# Point mutations in a minibinder against a Gallibacterium exonuclease domain-containing protein

The target was an exonuclease domain-containing protein from Gallibacterium.

Target sequence: MIWHFWADPLSKLEAQRLKSLHSDIIPKQALPLFQHPLPHKKSRITDLTFVALDFETSGLNFAEDKILSIGSVEIKQQAVLLSTAQHYYISDNDEIIKPETAIINHIRPEILTLGLSEKNCLQQLIPYLAGKIIISHCATIEKNFLKRALNLSSRQPLPLLFLDTMLLTKSMSEYWGKRETFCDLQLTEIRKQKGLPAYLAHNAVADAIATAELFLVLISDIFLDKTVTLEQLLKQQEIFY

Starting binder: MSEEVEELIRKILKNVKEIKENEPGLTIIGDGWEKYKRIAKKHIDNINEIPELWEKLSPEDKKEVLRRLKEITDRFNQ

Predicted starting complex, target first:
Amino acid sequence: MIWHFWADPLSKLEAQRLKSLHSDIIPKQALPLFQHPLPHKKSRITDLTFVALDFETSGLNFAEDKILSIGSVEIKQQAVLLSTAQHYYISDNDEIIKPETAIINHIRPEILTLGLSEKNCLQQLIPYLAGKIIISHCATIEKNFLKRALNLSSRQPLPLLFLDTMLLTKSMSEYWGKRETFCDLQLTEIRKQKGLPAYLAHNAVADAIATAELFLVLISDIFLDKTVTLEQLLKQQEIFY
Amino acid sequence: MSEEVEELIRKILKNVKEIKENEPGLTIIGDGWEKYKRIAKKHIDNINEIPELWEKLSPEDKKEVLRRLKEITDRFNQ
Repeated sequence: MIWHFWADPLSKLEAQRLKSLHSDIIPKQALPLFQHPLPHKKSRITDLTFVALDFETSGLNFAEDKILSIGSVEIKQQAVLLSTAQHYYISDNDEIIKPETAIINHIRPEILTLGLSEKNCLQQLIPYLAGKIIISHCATIEKNFLKRALNLSSRQPLPLLFLDTMLLTKSMSEYWGKRETFCDLQLTEIRKQKGLPAYLAHNAVADAIATAELFLVLISDIFLDKTVTLEQLLKQQEIFY
Repeated sequence: MSEEVEELIRKILKNVKEIKENEPGLTIIGDGWEKYKRIAKKHIDNINEIPELWEKLSPEDKKEVLRRLKEITDRFNQ
């Protein structure tokens, strides 16, 4: 018997993070996420850092398929910060990329991550994501691959707050109350409807940039010129649920 | 030094410079949209080309690229 445990998703996730941190064995690679408090729900979105994140995978079987590449780009103060774009090509050969390459990542050449295993890519990525808000298109995909890759059980939380451009798009839909299907709106089609350009290149960073662009358009279309708090944004994507 | 090494390094550095020079004005909402679109497309296209150029390099040339980029990064960190 639990009162008010349908509190906003942020408060629920924060409670789960703390419970798991005290009660569970947490894999070392995931620890930075559990040790970092989630953003406050009354924060203005203009004061927050968002990371658009995309995985290219070999398929959608989370137990058997692999992450092939990871793309990310930051959004801050309603701007897509292209200088923060990162692309990890996952490989089995760590011998080509030595630890000293961490300095080179500051200038963001994609080649410097080409030799990293999934484990080594996550060692860089996970601390970078901690405390930031993740934007994905169909976030279930990124969540499930991250939980598998971090060795989190199905009962443990992934303490990262996600905003899903698919759900935000559906929140504007005239089909409220209709049965939802998993990942049923294509990023390319939604972007076309919003008048955004098509990127002909298909790689994880292109899709991350495309998701970031769509996110900003959606926020503008939904909230117009109003100041928006994180709580309001989270409530918006839950209208369809 | 190899022409392929020079081409790869030039391609990496050109896009970084343009983004850094223009980043404060790069938004998709407001006056900077047309400039943003051009830079974003160029960045995405370069990202696709870099792995292909890298895979063509000999092991010695790959080491040279990393050495050169480390020198450039060291200047940024001073």

All structures and binding outcomes here were predicted by computer, and none was measured.

## 1. Y36V

Binder Y36, in helix 2, lay against target V80, L82 and E213 and hydrogen-bonded to E213. Valine was predicted to weaken binding greatly, and the starting sequence remained the working design. The variant could not be placed reliably on the target, probably because a short side chain without a hydroxyl cannot replace those interactions.

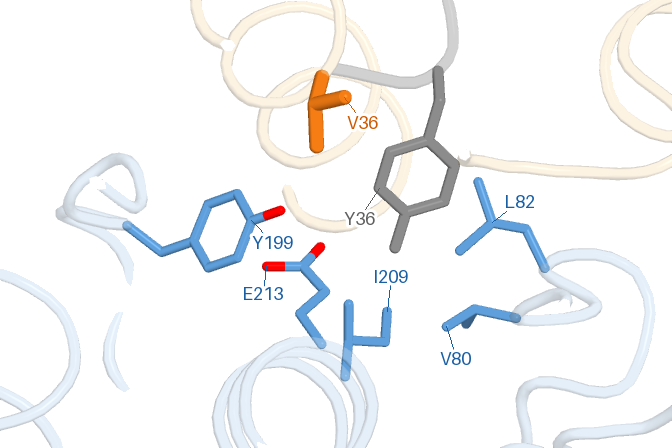
Y36V laid onto the earlier pose, with the old side chain gray, the new one orange and target V80, L82, Y199, I209 and E213 blue. Here and below, any dashes link polar atoms that lie close in one sampled model; the text goes by what most predictions agree on, which may be fewer bonds.

## 2. P51L

Binder P51, in helix 2, rested on target Y89. Predicted binding improved with leucine, and this variant became the working design. L51 met target H87 and N203, and binder L66 gained target L114, while binder N48 lost its hydrogen bond to target N203 and binder T73 left target I104. Leucine may fill this site better, and it also suits a helix better than proline.

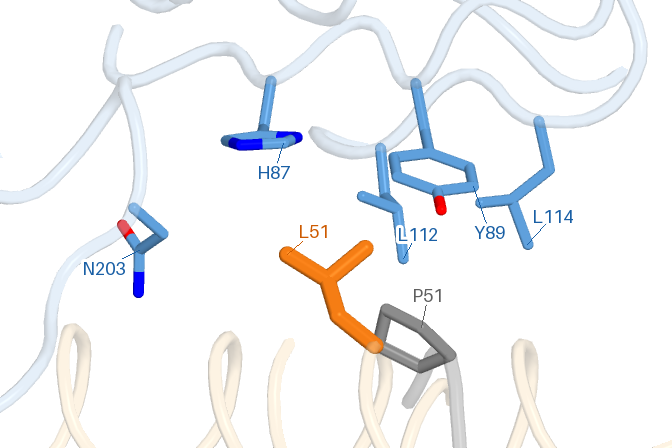
P51L with target H87, Y89, L114 and N203.

## 3. W54H

In the working design, W54 of helix 2 contacted target Y89 and L114. The histidine variant was expected to be a stronger binder and was carried forward. H54 kept L114 as the pose shifted. Binder H43 and T73 reached target L82 and R108, respectively, and binder N48 regained its hydrogen bond, though binder L66 lost target L114. The smaller ring may have let the binder settle more favorably.

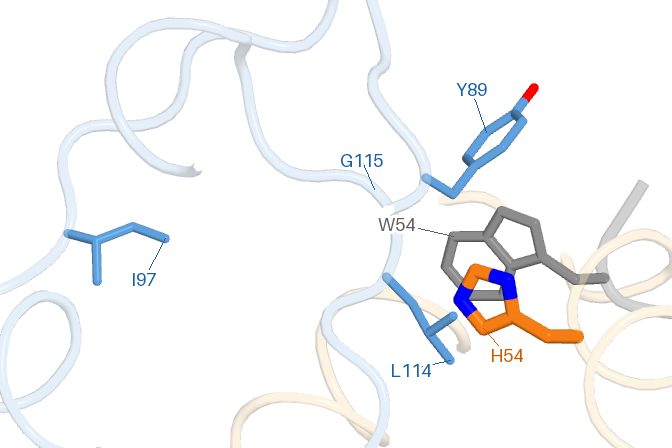
W54H beside target Y89, I97 and L114.

## 4. I39V

Binder I39, in helix 2, only grazed target L82. Valine was predicted to be beneficial and joined the working design. Its contact with L82 was just as marginal, so the contacts did not explain the gain.

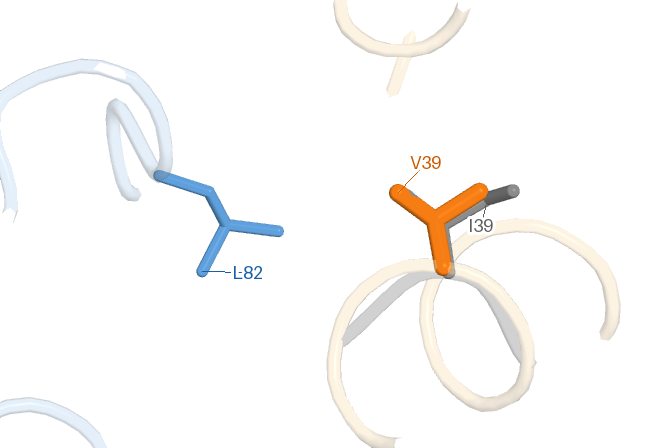
I39V next to target L82.

## 5. T73S

Binder T73, in helix 3, made glancing contact with target N105 and I111. Predicted binding was essentially unchanged by serine, which was not kept. S73 lay against target I103 and I107, and binder H54 gained target L112, but these contacts apparently added little.

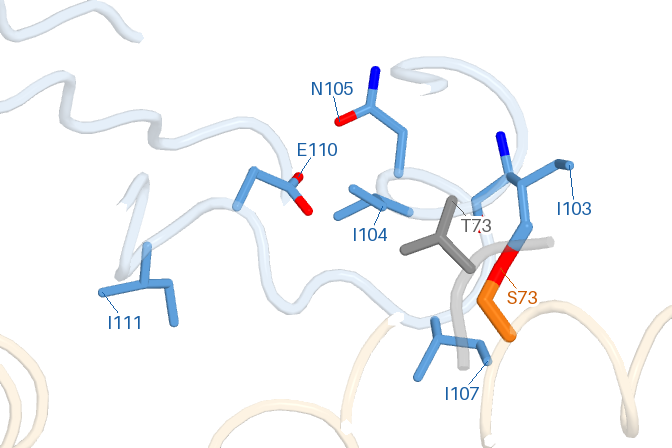
T73S among target I103, N105, I107 and I111.

## 6. H54K

At this stage binder H54 only brushed target Y89. Lysine was predicted to be roughly neutral, so histidine stayed. K54 contacted target T113 and L114, while binder I28 and I29 gained target V80 and S220, respectively. The position seemed to accept either polar side chain, both being less bulky than tryptophan.

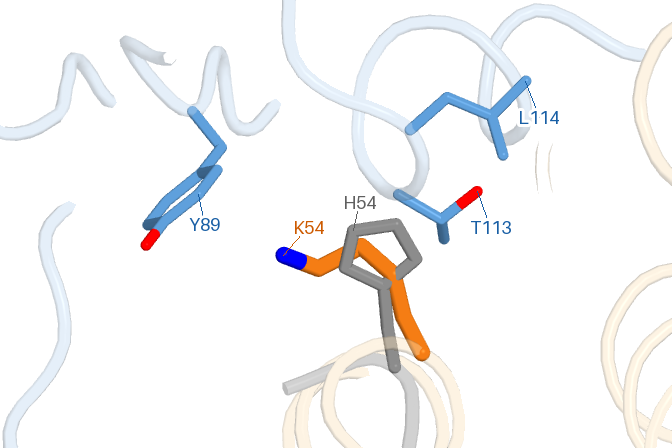
H54K with target Y89, T113 and L114.

## 7. L51Y

Binder L51 sat against target H87 and N203. The tyrosine variant was expected to be a much weaker binder and was set aside. Y51 touched target H87 and Y89 but no longer N203, suggesting that a large, rigid ring could not fit as leucine had.

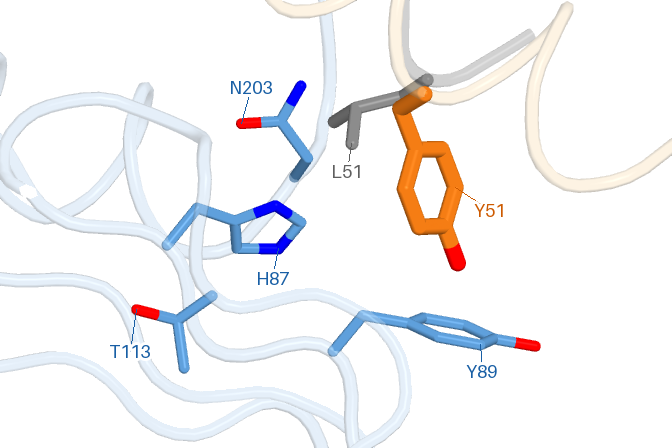
L51Y near target H87, Y89 and N203.

## 8. I47S

Binder I47, in helix 2, made hydrophobic contact with target L112 and V205. Serine sharply reduced predicted binding, and isoleucine was retained. S47 had no consistent partner and the pose moved, separating binder H43 from target L82 and binder L51 from target H87. A small polar residue probably left this nonpolar patch uncovered.

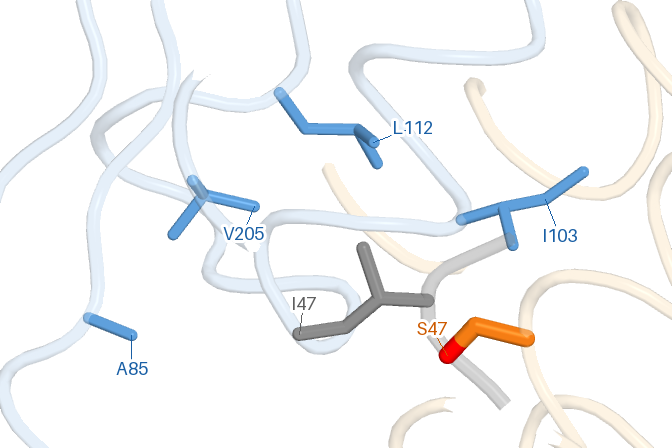
I47S with target A85, I103, L112 and V205.

## 9. I44R

Binder I44, also in helix 2, nestled against target Y199 and I209. Arginine was predicted to be highly deleterious and was not adopted. No dependable bound arrangement emerged. A long, charged side chain was probably hard to accommodate on this hydrophobic surface.

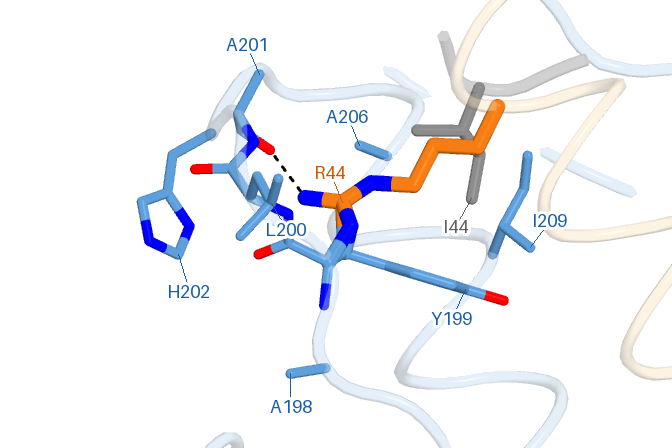
I44R among target Y199, A201, A206 and I209.

## 10. Y36F

Binder Y36 still contacted target V80 and L82 and hydrogen-bonded to target E213. With phenylalanine, predicted binding fell steeply, so the working design kept tyrosine. The variant's placement on the target was uncertain. Because phenylalanine lacks only the hydroxyl, the result suggested that the bond to E213 mattered and that a ring alone was insufficient.

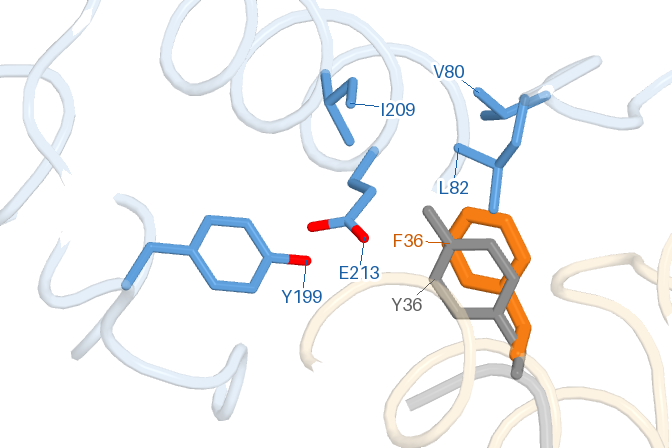
Y36F beside target V80, L82 and E213.

## 11. I28A

I28, in a binder loop, leaned on target E213 and L216. Alanine was predicted to weaken binding considerably and was dropped. A28 kept L216 and formed a backbone-to-backbone hydrogen bond with target Q78. However, the pose shifted, binder K37 left target P197, and binder H43 lost its bond to the target L82 backbone. Isoleucine's bulk likely helped hold the binder in position.

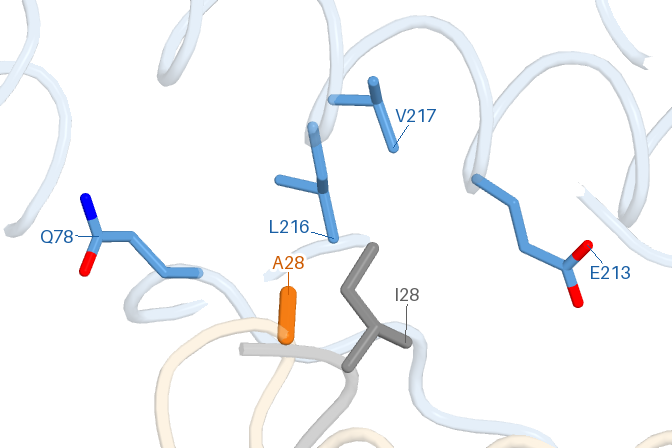
I28A with target Q78, E213, L216 and V217.

## 12. L51N

This mutation replaced the binder leucine that touched target H87 and N203 with a polar residue of similar size. Predicted binding was greatly reduced, and leucine remained. N51 hydrogen-bonded to H87 and binder I12 gained target I111, while binder N48 lost target A201. The new bond apparently did not repay the loss of nonpolar packing.

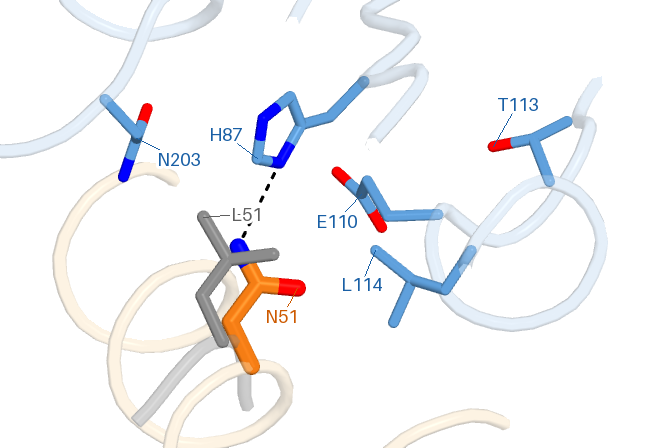
L51N near target H87, E110 and N203.

## 13. L51T

Binder L51, still against target H87 and N203, was exchanged for the shorter, β-branched threonine. This variant was expected to be a far weaker binder and was not kept. T51 contacted and hydrogen-bonded to target Y89. In the altered pose, binder E23 lost its bonds to the backbone of target L82 and S83, as did binder H43 to that of L82. Threonine probably lacked leucine's nonpolar reach.

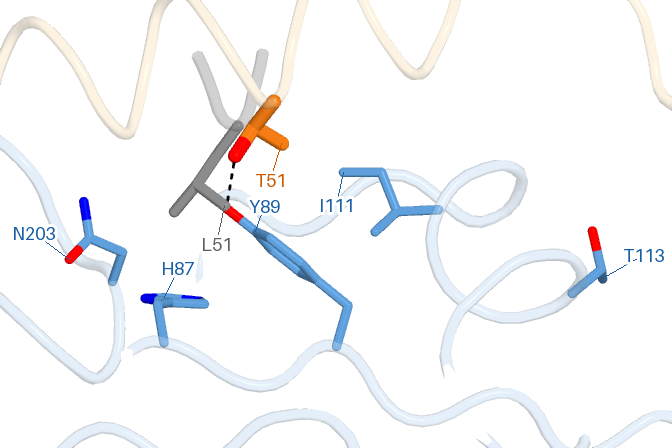
L51T with target H87, Y89 and N203.

## 14. E23R

Binder E23, in helix 1, touched target L81 and S83, hydrogen-bonding to the S83 side chain and the backbone of target L82 and S83. The charge reversal was predicted to be strongly deleterious, so glutamate stayed. R23 merely skimmed S83 and the binder moved. Binder V39 gained target L82, but binder H43 lost it, and binder N48 lost its bond to target N203. The likely cause was that arginine's side chain cannot accept hydrogen bonds from backbone amides as a carboxylate does.

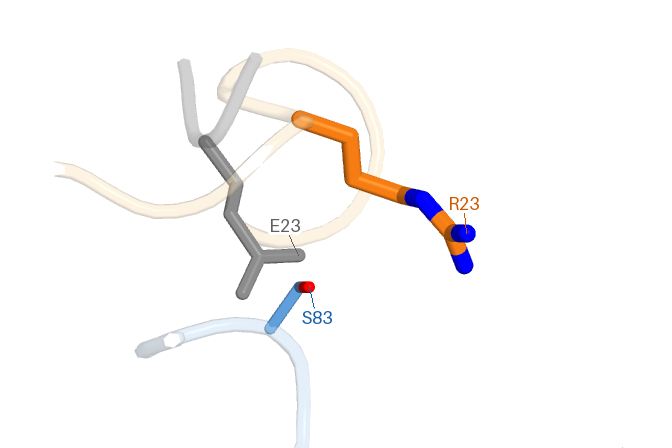
E23R beside target S83, with the old binder laid onto the new pose.

## 15. K41M

Binder K41, in helix 2, had only faint contact with target Y199. Methionine left predicted binding about the same and was not carried forward. M41 settled against Y199 and binder L69 gained target I111, but extra packing here seemed to offer little.

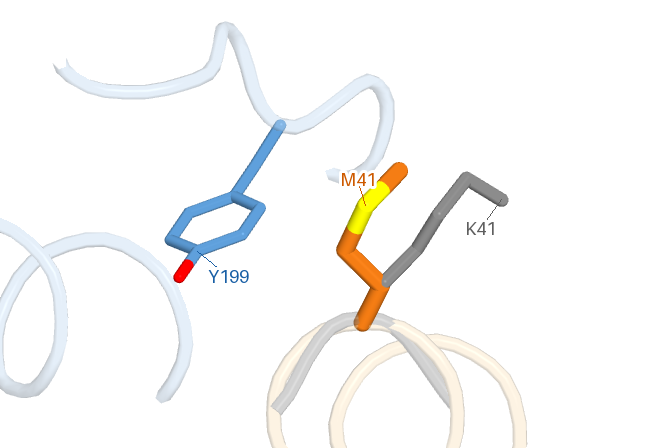
K41M next to target Y199.

## The final design and what the predictions favor

The best design was I39V/P51L/W54H. It was expected to be a much stronger binder than the start, and its interface was modelled with confidence.

Final binder: MSEEVEELIRKILKNVKEIKENEPGLTIIGDGWEKYKRVAKKHIDNINEILELHEKLSPEDKKEVLRRLKEITDRFNQ

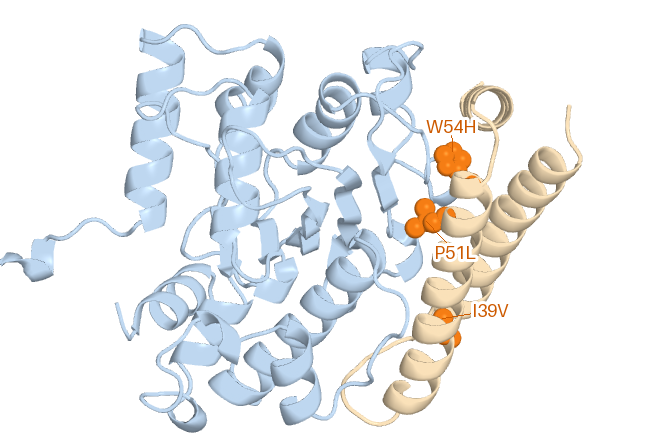
The whole final complex, with the target pale blue, the binder pale orange and side chains that differ from the start as orange spheres.

The predictions favor a binder that combines specific hydrogen bonds with well-fitted aliphatic side chains. The polar anchors are glutamate at binder position 23, facing the backbone of target L82 and S83, and tyrosine at 36, whose hydroxyl reaches target E213. Isoleucine suits binder positions 28, 44 and 47, covering target L216, the Y199 and I209 surface, and the L112 and V205 patch, respectively. At 51 they favor leucine, the only residue tried there that touched both target H87 and N203.

At binder position 54, histidine or lysine appears preferable to tryptophan, and valine is favored at 39 for no evident structural reason. Positions 41 and 73 tolerated the one mutation tried at each. The predictions argue against shrinking binder I28 or I47, placing arginine at 23 or 44, removing the hydroxyl at 36, or trading L51 for a bulky aromatic or small polar residue, even one that gains a hydrogen bond.